Biochemist: The target is a tetratricopeptide repeat-containing protein from Sinomicrobium oceani: MSEVCLNHIEEYWKSRTVASNTLFNEEKYTEALAGYKEALYRAEVLNNHFETCKSSEIPFIQIYMISCNNMAFTYLEMKQQKKAEAILRRSMYYLLHQLRKKAMKDCKIMLQKELQRASVSYLHHIDKANRDTQLVTLLESMRATEGKTN

The starting design is a 73-residue minibinder: MTEQEKLIKALEKVMKGYRPFPYYVVESVKQEGITTVDELAEFFKKNKIIRQLLRSSPKAIESILKKVKEELK

The predicted pose of the binder on its target:
Amino acid sequence: MSEVCLNHIEEYWKSRTVASNTLFNEEKYTEALAGYKEALYRAEVLNNHFETCKSSEIPFIQIYMISCNNMAFTYLEMKQQKKAEAILRRSMYYLLHQLRKKAMKDCKIMLQKELQRASVSYLHHIDKANRDTQLVTLLESMRATEGKTN
Amino acid sequence: MTEQEKLIKALEKVMKGYRPFPYYVVESVKQEGITTVDELAEFFKKNKIIRQLLRSSPKAIESILKKVKEELK
Repeated sequence: MSEVCLNHIEEYWKSRTVASNTLFNEEKYTEALAGYKEALYRAEVLNNHFETCKSSEIPFIQIYMISCNNMAFTYLEMKQQKKAEAILRRSMYYLLHQLRKKAMKDCKIMLQKELQRASVSYLHHIDKANRDTQLVTLLESMRATEGKTN
Repeated sequence: MTEQEKLIKALEKVMKGYRPFPYYVVESVKQEGITTVDELAEFFKKNKIIRQLLRSSPKAIESILKKVKEELK
């Protein structure tokens, strides 16, 4: 896919996100969610062409994370914690997957920063009863080893 | 309240109309350890996608920074 096509997809993502933010602030959460889902689909297309996104300076990682966060917070306003949990969990496994790729070596620091932010956000916004136990164990393990020496 | 906590509270108040995006911005500001309006200005300068989603007018960013500064007084 060409840089011109990817730039159009990025512009559509921005337009859809901004329009959905307006709906969110009007408390039209079902409509906002539909728009955020369309934005997430575009974020996925950008990620499928990540090498061209890198050369075009399209921030495909941040775009994906913002899309997931917007959906999650819309679900939270709709009192659908389990759905919010699921999309936040999906976004963190996306970051973990990207961290395993040799092609993402140059993005490692940014991916680690996003994962740390996302883990704090998940633990803050998702009630303990709705949290995924395996994910929580993983996140706690990662924070514990950060503080250890020798 | 710490200086960062004061800054975050001010930023959250100023950014009410940009929800749900302020959660991502605020969480990013916390992670970077930003405590002053000057540091916040530099953060916005370096983060293109954040500027673009805040209706990327220089007036919009300037207005946000000015309002945060007023809230800290």

Where does it sit?

Structural biologist: On a mostly helical surface, where the target's hydrophobic Trp13, Phe24, Ile66 and Phe73 are joined by polar Asn25 and charged Lys113, Glu114 and Arg117. All structures and binding effects here are predicted, not measured.

Biochemist: How does p.Tyr24Phe rank against the start?

Structural biologist: Far below it in predicted binding. Binder Tyr24, in helix 2, rests against target Ile66, Glu114 and Arg117 and hydrogen-bonds to Gln62 and Glu114. Phenylalanine lacks only the hydroxyl, yet the mutant cannot be placed reliably, suggesting that this group anchors the helix.

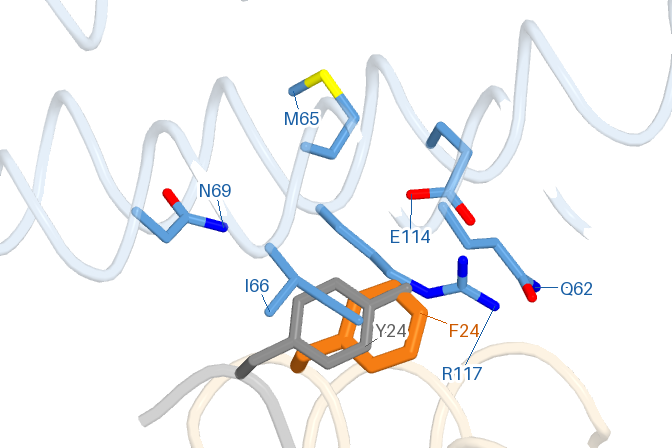
The p.Tyr24Phe swap, old side chain gray and new orange, with target Gln62, Ile66 and Glu114 in blue. These views use one predicted model apiece and draw its polar contacts as dashes; the text follows the consensus of the predictions, so the two can differ.

Biochemist: After p.Glu27Lys, does it bind more or less avidly?

Structural biologist: Much less avidly, by prediction. Binder Glu27, in helix 2, salt-bridges target Arg117 and hydrogen-bonds to Ser121 and His125. No dependable arrangement emerges with lysine, perhaps because Arg117 repels it.

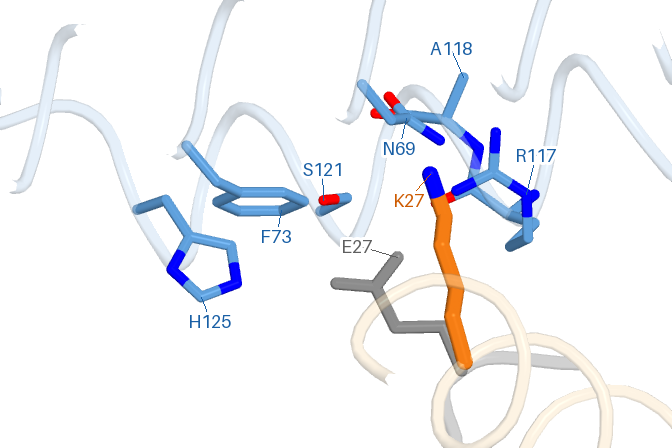
The p.Glu27Lys swap overlaid on the earlier pose, near target Arg117, Ser121 and His125.

Biochemist: Is p.Phe21Ile/p.Tyr23Glu/p.Arg55Met neutral?

Structural biologist: Yes, roughly, as modelled, so the start stays. Binder position 21 trades target Ile66 for Asn21, position 23 keeps Phe73 but loses His125, and position 55 has no steady partner either way. Binder Tyr24 loses its bond to target Gln62, while binder Arg19 gains a possibly compensating salt bridge to target Glu77.

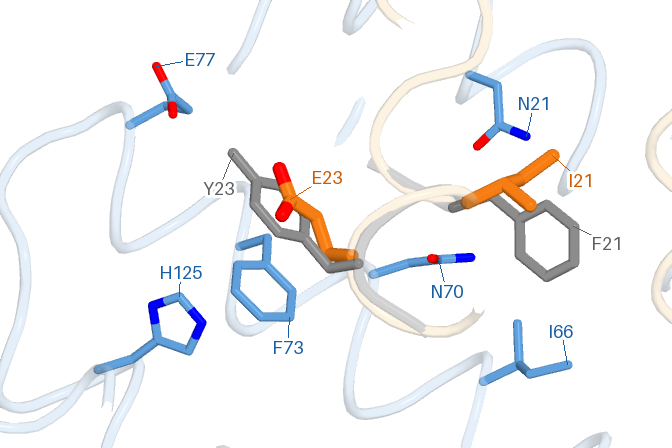
The p.Phe21Ile/p.Tyr23Glu swaps with target Asn21, Ile66, Phe73 and His125.

Biochemist: Verdict on p.Glu27Gln/p.Gln31Ile/p.Ile49Asp?

Structural biologist: Predicted to be severely detrimental, with no trustworthy placement. Binder Gln31 normally hydrogen-bonds to the backbone of target Lys113, and binder Ile49, in helix 4, nestles among target Trp13, Pro59, Gln62 and Ile66. Burying aspartate there is probably costly, but no swap is isolated.

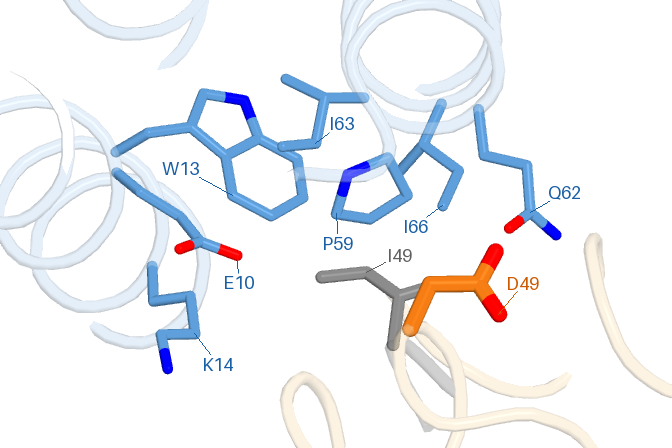
The p.Ile49Asp swap overlaid on the earlier pose, among target Trp13, Pro59 and Ile66.

Biochemist: Where does p.Arg55Lys rank?

Structural biologist: Above the start in predicted binding, so it becomes the running best. Neither side chain at this helix 4 position steadily touches the target, leaving the gain unexplained.

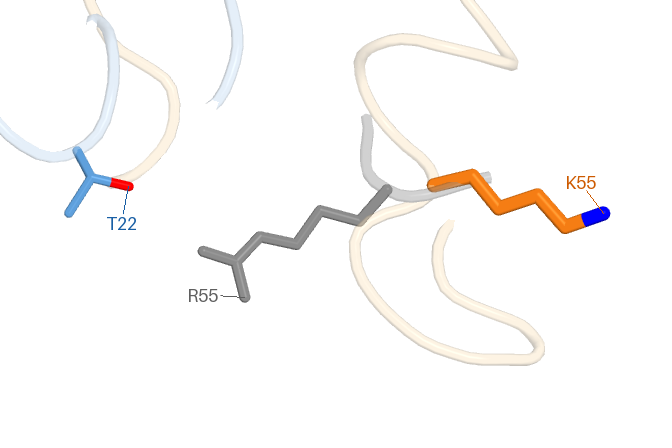
The p.Arg55Lys swap with target Thr22.

Biochemist: Is binding tighter or looser after p.Arg19Val?

Structural biologist: Much looser, as computed. Arg19, in a binder loop, lies against target Phe24 and makes a backbone hydrogen bond to Asn25. Valine merely grazes target Asn21 and Asn25, and binder Glu27 loses its bonds to target Arg117 and Ser121. A side chain branching so near the backbone may suit this loop poorly.

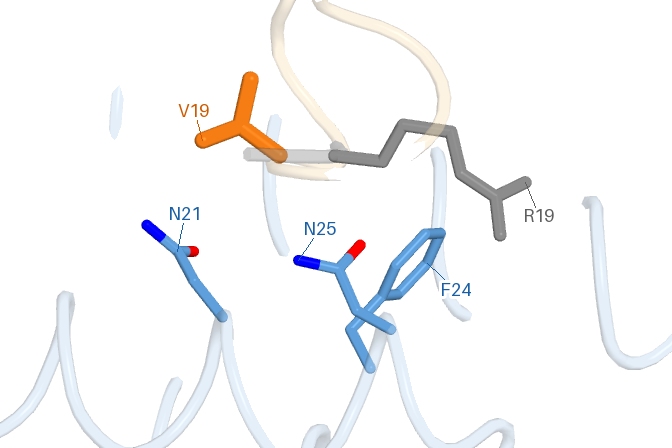
The p.Arg19Val swap with target Asn21, Phe24 and Asn25.

Biochemist: Is p.Glu27Leu/p.Ile49Leu/p.Gln52Ser a neutral change?

Structural biologist: No, it is predicted to be detrimental. Binder Leu27 still touches target Arg117 and Ser121 but cannot make glutamate's polar bonds. Binder Leu49 keeps isoleucine's partners, and Ser52 settles against target Lys14, which glutamine only brushes. A greasy residue among polar neighbours at 27 may be responsible, though the swaps come together.

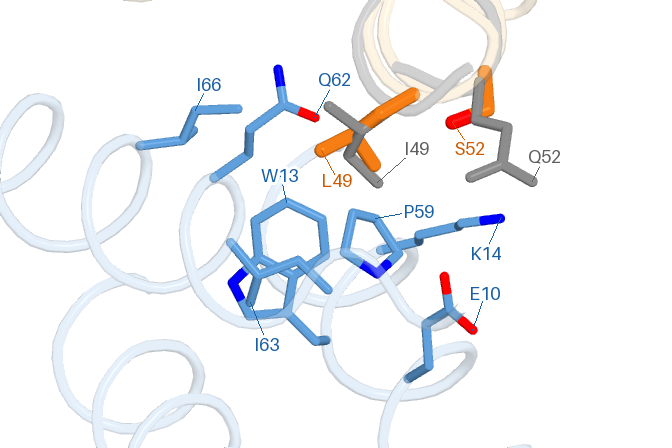
The p.Ile49Leu/p.Gln52Ser swaps with target Trp13, Lys14 and Ile66.

Biochemist: And the verdict on p.Ile49Leu alone?

Structural biologist: About neutral in the prediction, and not kept. Both isomers fit against target Trp13, Pro59, Gln62, Ile63 and Ile66. That points to the other swaps for the previous loss.

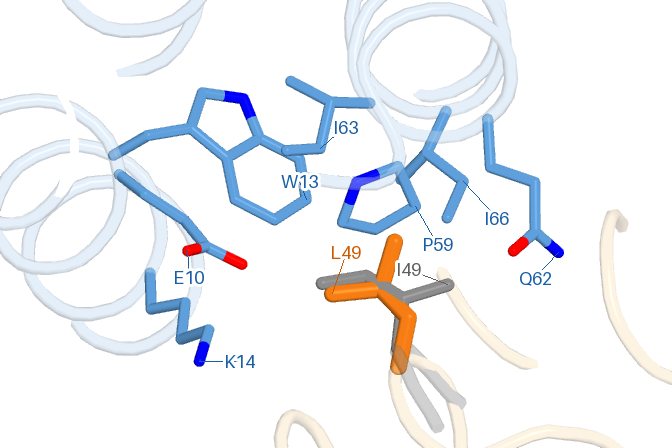
The p.Ile49Leu swap with target Trp13, Pro59, Ile63 and Ile66.

Biochemist: How does p.Glu27Phe/p.Ser28Asp/p.Gln52Lys compare with the running best?

Structural biologist: Its computed binding falls far below. Binder Phe27 lies against target Gln116, Arg117 and Val120. Formerly marginal positions gain salt bridges, Asp28 to target Lys113 and Arg117, and Lys52 to target Glu10. But the binder shifts, and its Gly17 and Arg19 lose their backbone bonds to target Asn25. The new charge pairs apparently cannot make up for that.

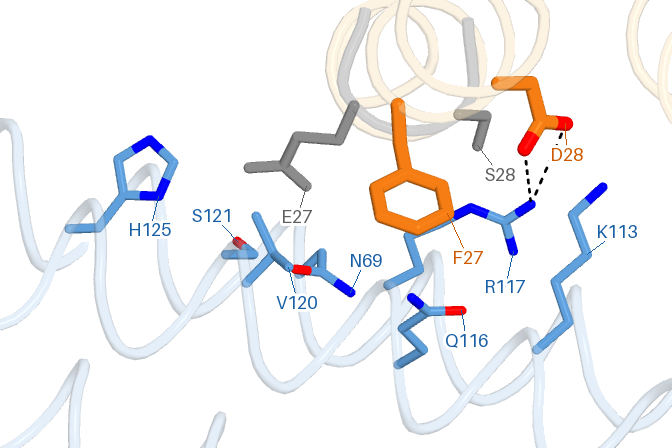
The p.Glu27Phe/p.Ser28Asp swaps with target Lys113, Arg117 and Val120.

Biochemist: Does p.Arg19Ser bind more or less avidly?

Structural biologist: Less avidly, the prediction suggests. Serine keeps arginine's contact with target Phe24 but loses the backbone bond to Asn25. That retained contact may be why it costs less than valine.

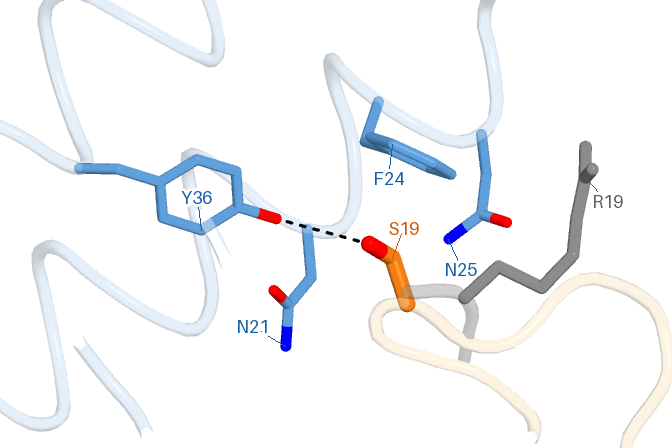
The p.Arg19Ser swap with target Phe24 and Asn25.

Biochemist: Does p.Lys16Ser/p.Pro20Phe/p.Asn47Ser leave binding unchanged?

Structural biologist: No, a large loss is expected, and no convincing complex emerges. Binder Lys16 and Asn47 only skim the target, whereas Pro20, opening helix 2, tucks against target Phe24, Tyr36 and Asn70. Phenylalanine may overcrowd that niche, although it cannot be blamed separately.

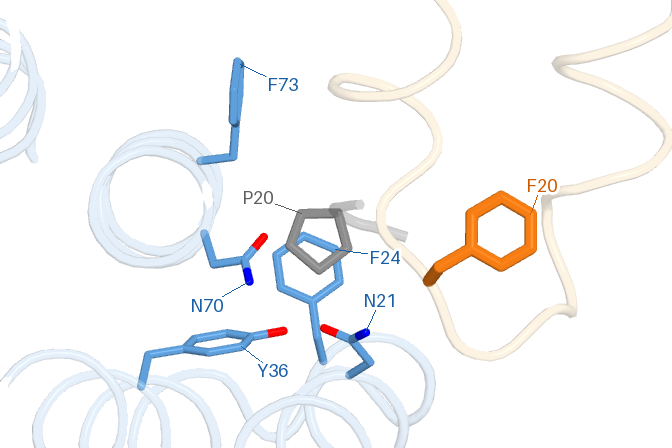
The p.Pro20Phe swap overlaid on the earlier pose, beside target Phe24, Tyr36 and Asn70.

Biochemist: Your verdict on p.Ser28Asn/p.Ile49Leu/p.Gln52Ser?

Structural biologist: Beneficial, as modelled, and all three swaps join the running best. Binder Asn28 presses against and hydrogen-bonds to target Arg117, which serine scarcely reaches. Binder Gln31 also bonds to that arginine, while Glu27 gives up its salt bridge. Binder Leu49 keeps the hydrophobic patch, and Ser52 meets target Lys14. The rearranged bonding plausibly helps, but Asn28 is not tested alone.

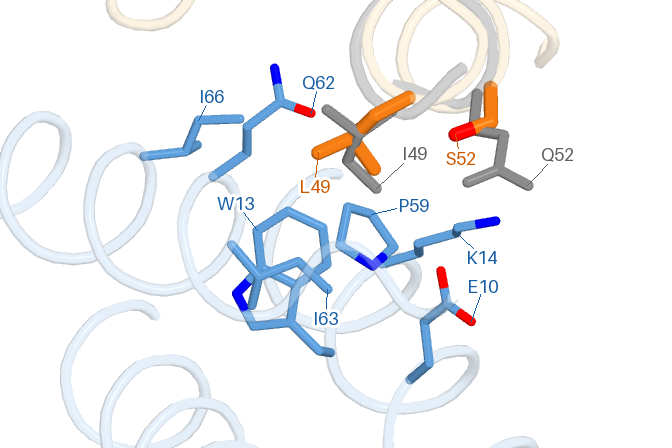
The p.Ile49Leu/p.Gln52Ser swaps with target Trp13, Lys14 and Pro59.

Biochemist: Where would you rank p.Ser56Ala?

Structural biologist: Far below the running best in predicted affinity. Ser56, in a binder loop, has no lasting target contact, while alanine touches target Val18. Meanwhile target Arg117 loses its bonds to binder Asn28 and Gln31 and returns to Glu27. Serine may help shape the loop, but the local contacts do not explain such a loss.

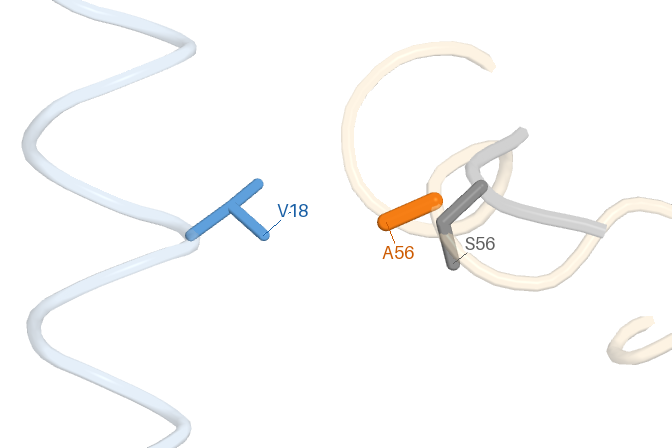
The p.Ser56Ala swap with target Val18.

Biochemist: Is binding stronger or weaker with p.Glu27Ser?

Structural biologist: Apparently neither; predicted binding is about unchanged, so glutamate stays. Both residues simply lean on target Arg117. With the salt bridge already gone in this background, a small polar residue seems sufficient.

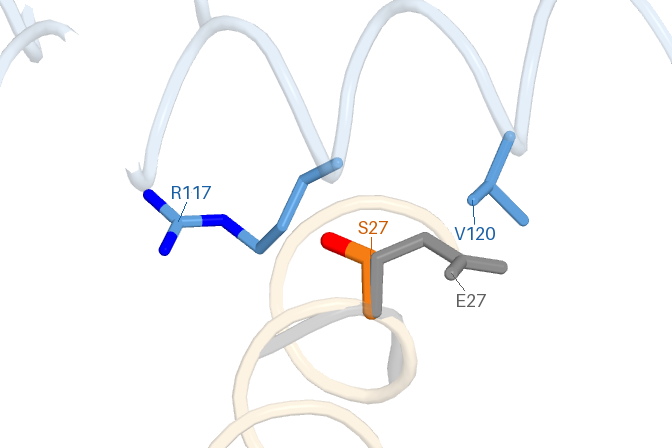
The p.Glu27Ser swap with target Arg117 and Val120.

Biochemist: Is p.Phe21Leu neutral for binding?

Structural biologist: No, it is computed to be beneficial and is carried forward. Binder Phe21, in helix 2, touches target Ile66, whereas leucine has no steady partner, and binder Asn28 loses its hydrogen bond to target Arg117. These contacts do not account for the improvement.

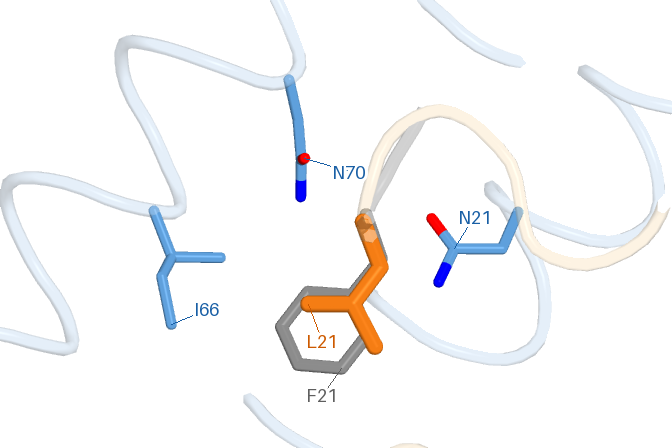
The p.Phe21Leu swap with target Asn21, Ile66 and Asn70.

Biochemist: What is the call on p.Leu49Tyr?

Structural biologist: Detrimental, by prediction. Tyrosine keeps target Pro59, Gln62 and Ile66 but loses leucine's contacts with Trp13 and Ile63. The patch seems to prefer a compact aliphatic group to a long, polar-tipped ring.

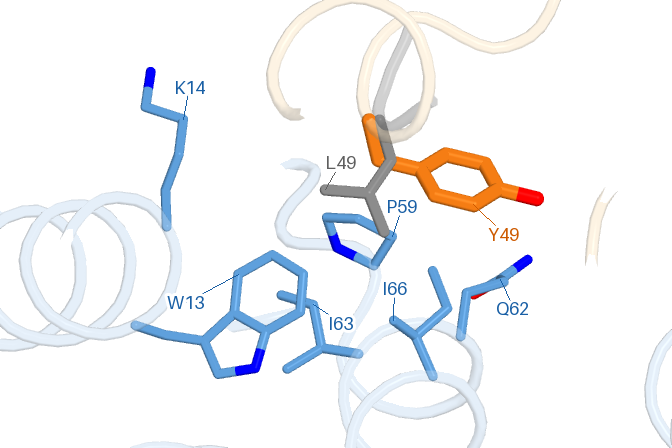
The p.Leu49Tyr swap with target Trp13, Pro59, Ile63 and Ile66.

Biochemist: How does the p.Tyr18Asn mutant rank?

Structural biologist: About level with the running best in modelled binding, and it is not adopted. Binder Tyr18, in helix 1, only brushes target Asn25, and asparagine likewise skims Asn21 and Asn25, so the ring probably contributes little.

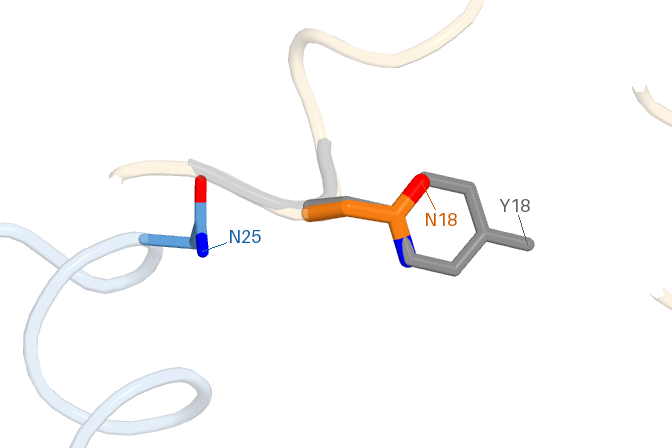
The p.Tyr18Asn swap with target Asn25.

Biochemist: After p.Leu53Trp, is binding more or less avid?

Structural biologist: Far less avid, as predicted. Binder Leu53, in helix 4, sits against target Trp13, Thr17 and Ile66. Tryptophan loses Trp13, and binder Tyr24 loses its hydrogen bond to target Glu114. The extra bulk may disturb how both helices sit.

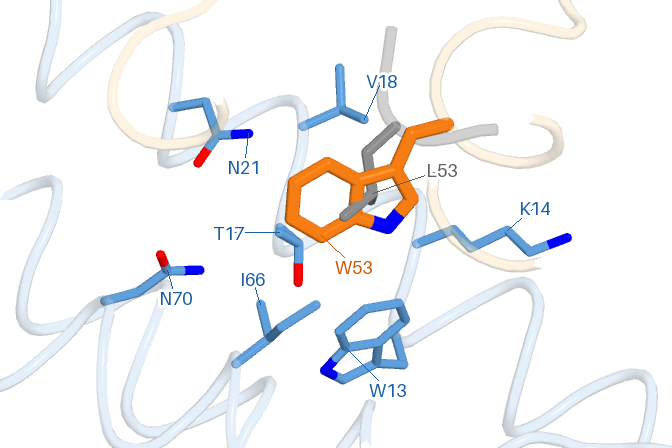
The p.Leu53Trp swap with target Trp13, Thr17 and Ile66.

Biochemist: Which design is best overall?

Structural biologist: The p.Phe21Leu/p.Ser28Asn/p.Ile49Leu/p.Gln52Ser/p.Arg55Lys mutant, with a confidently modelled interface and far better predicted binding than the start: MTEQEKLIKALEKVMKGYRPLPYYVVENVKQEGITTVDELAEFFKKNKLIRSLLKSSPKAIESILKKVKEELK

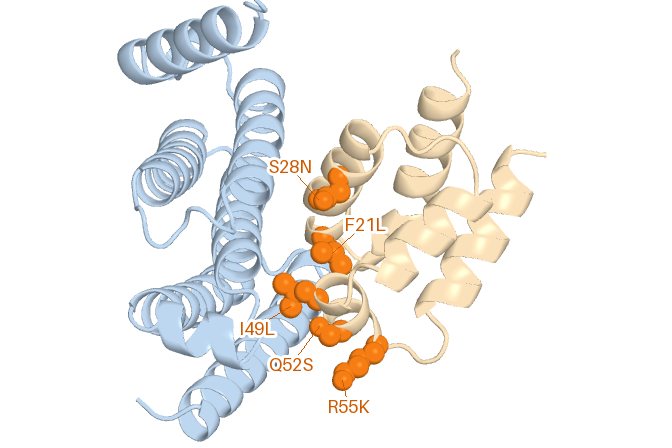
The final complex, target pale blue and binder pale orange, with side chains that differ from the start as orange spheres.

Biochemist: So what does this target want from a binder?

Structural biologist: The predictions favor tyrosine at binder position 24, its hydroxyl reaching target Glu114, and moderate aliphatic residues against target Trp13 and Ile66: leucine or isoleucine at 49, leucine at 53. They favor keeping binder Arg19 and probably Pro20 against target Phe24, along with the backbone bonds to target Asn25. Around target Arg117 they lean toward polar binder residues: glutamate or serine at 27 alongside Asn28 and Gln31. Binder Leu21, Lys55 and Ser56 are preferred despite lacking steady contacts.

They disfavor large rings at 49 and 53, valine or serine at 19, lysine at 27 and alanine at 56. Less certainly, since those swaps come in groups, they also disfavor hydrophobic residues at 27, aspartate at 49 and bulk at 20.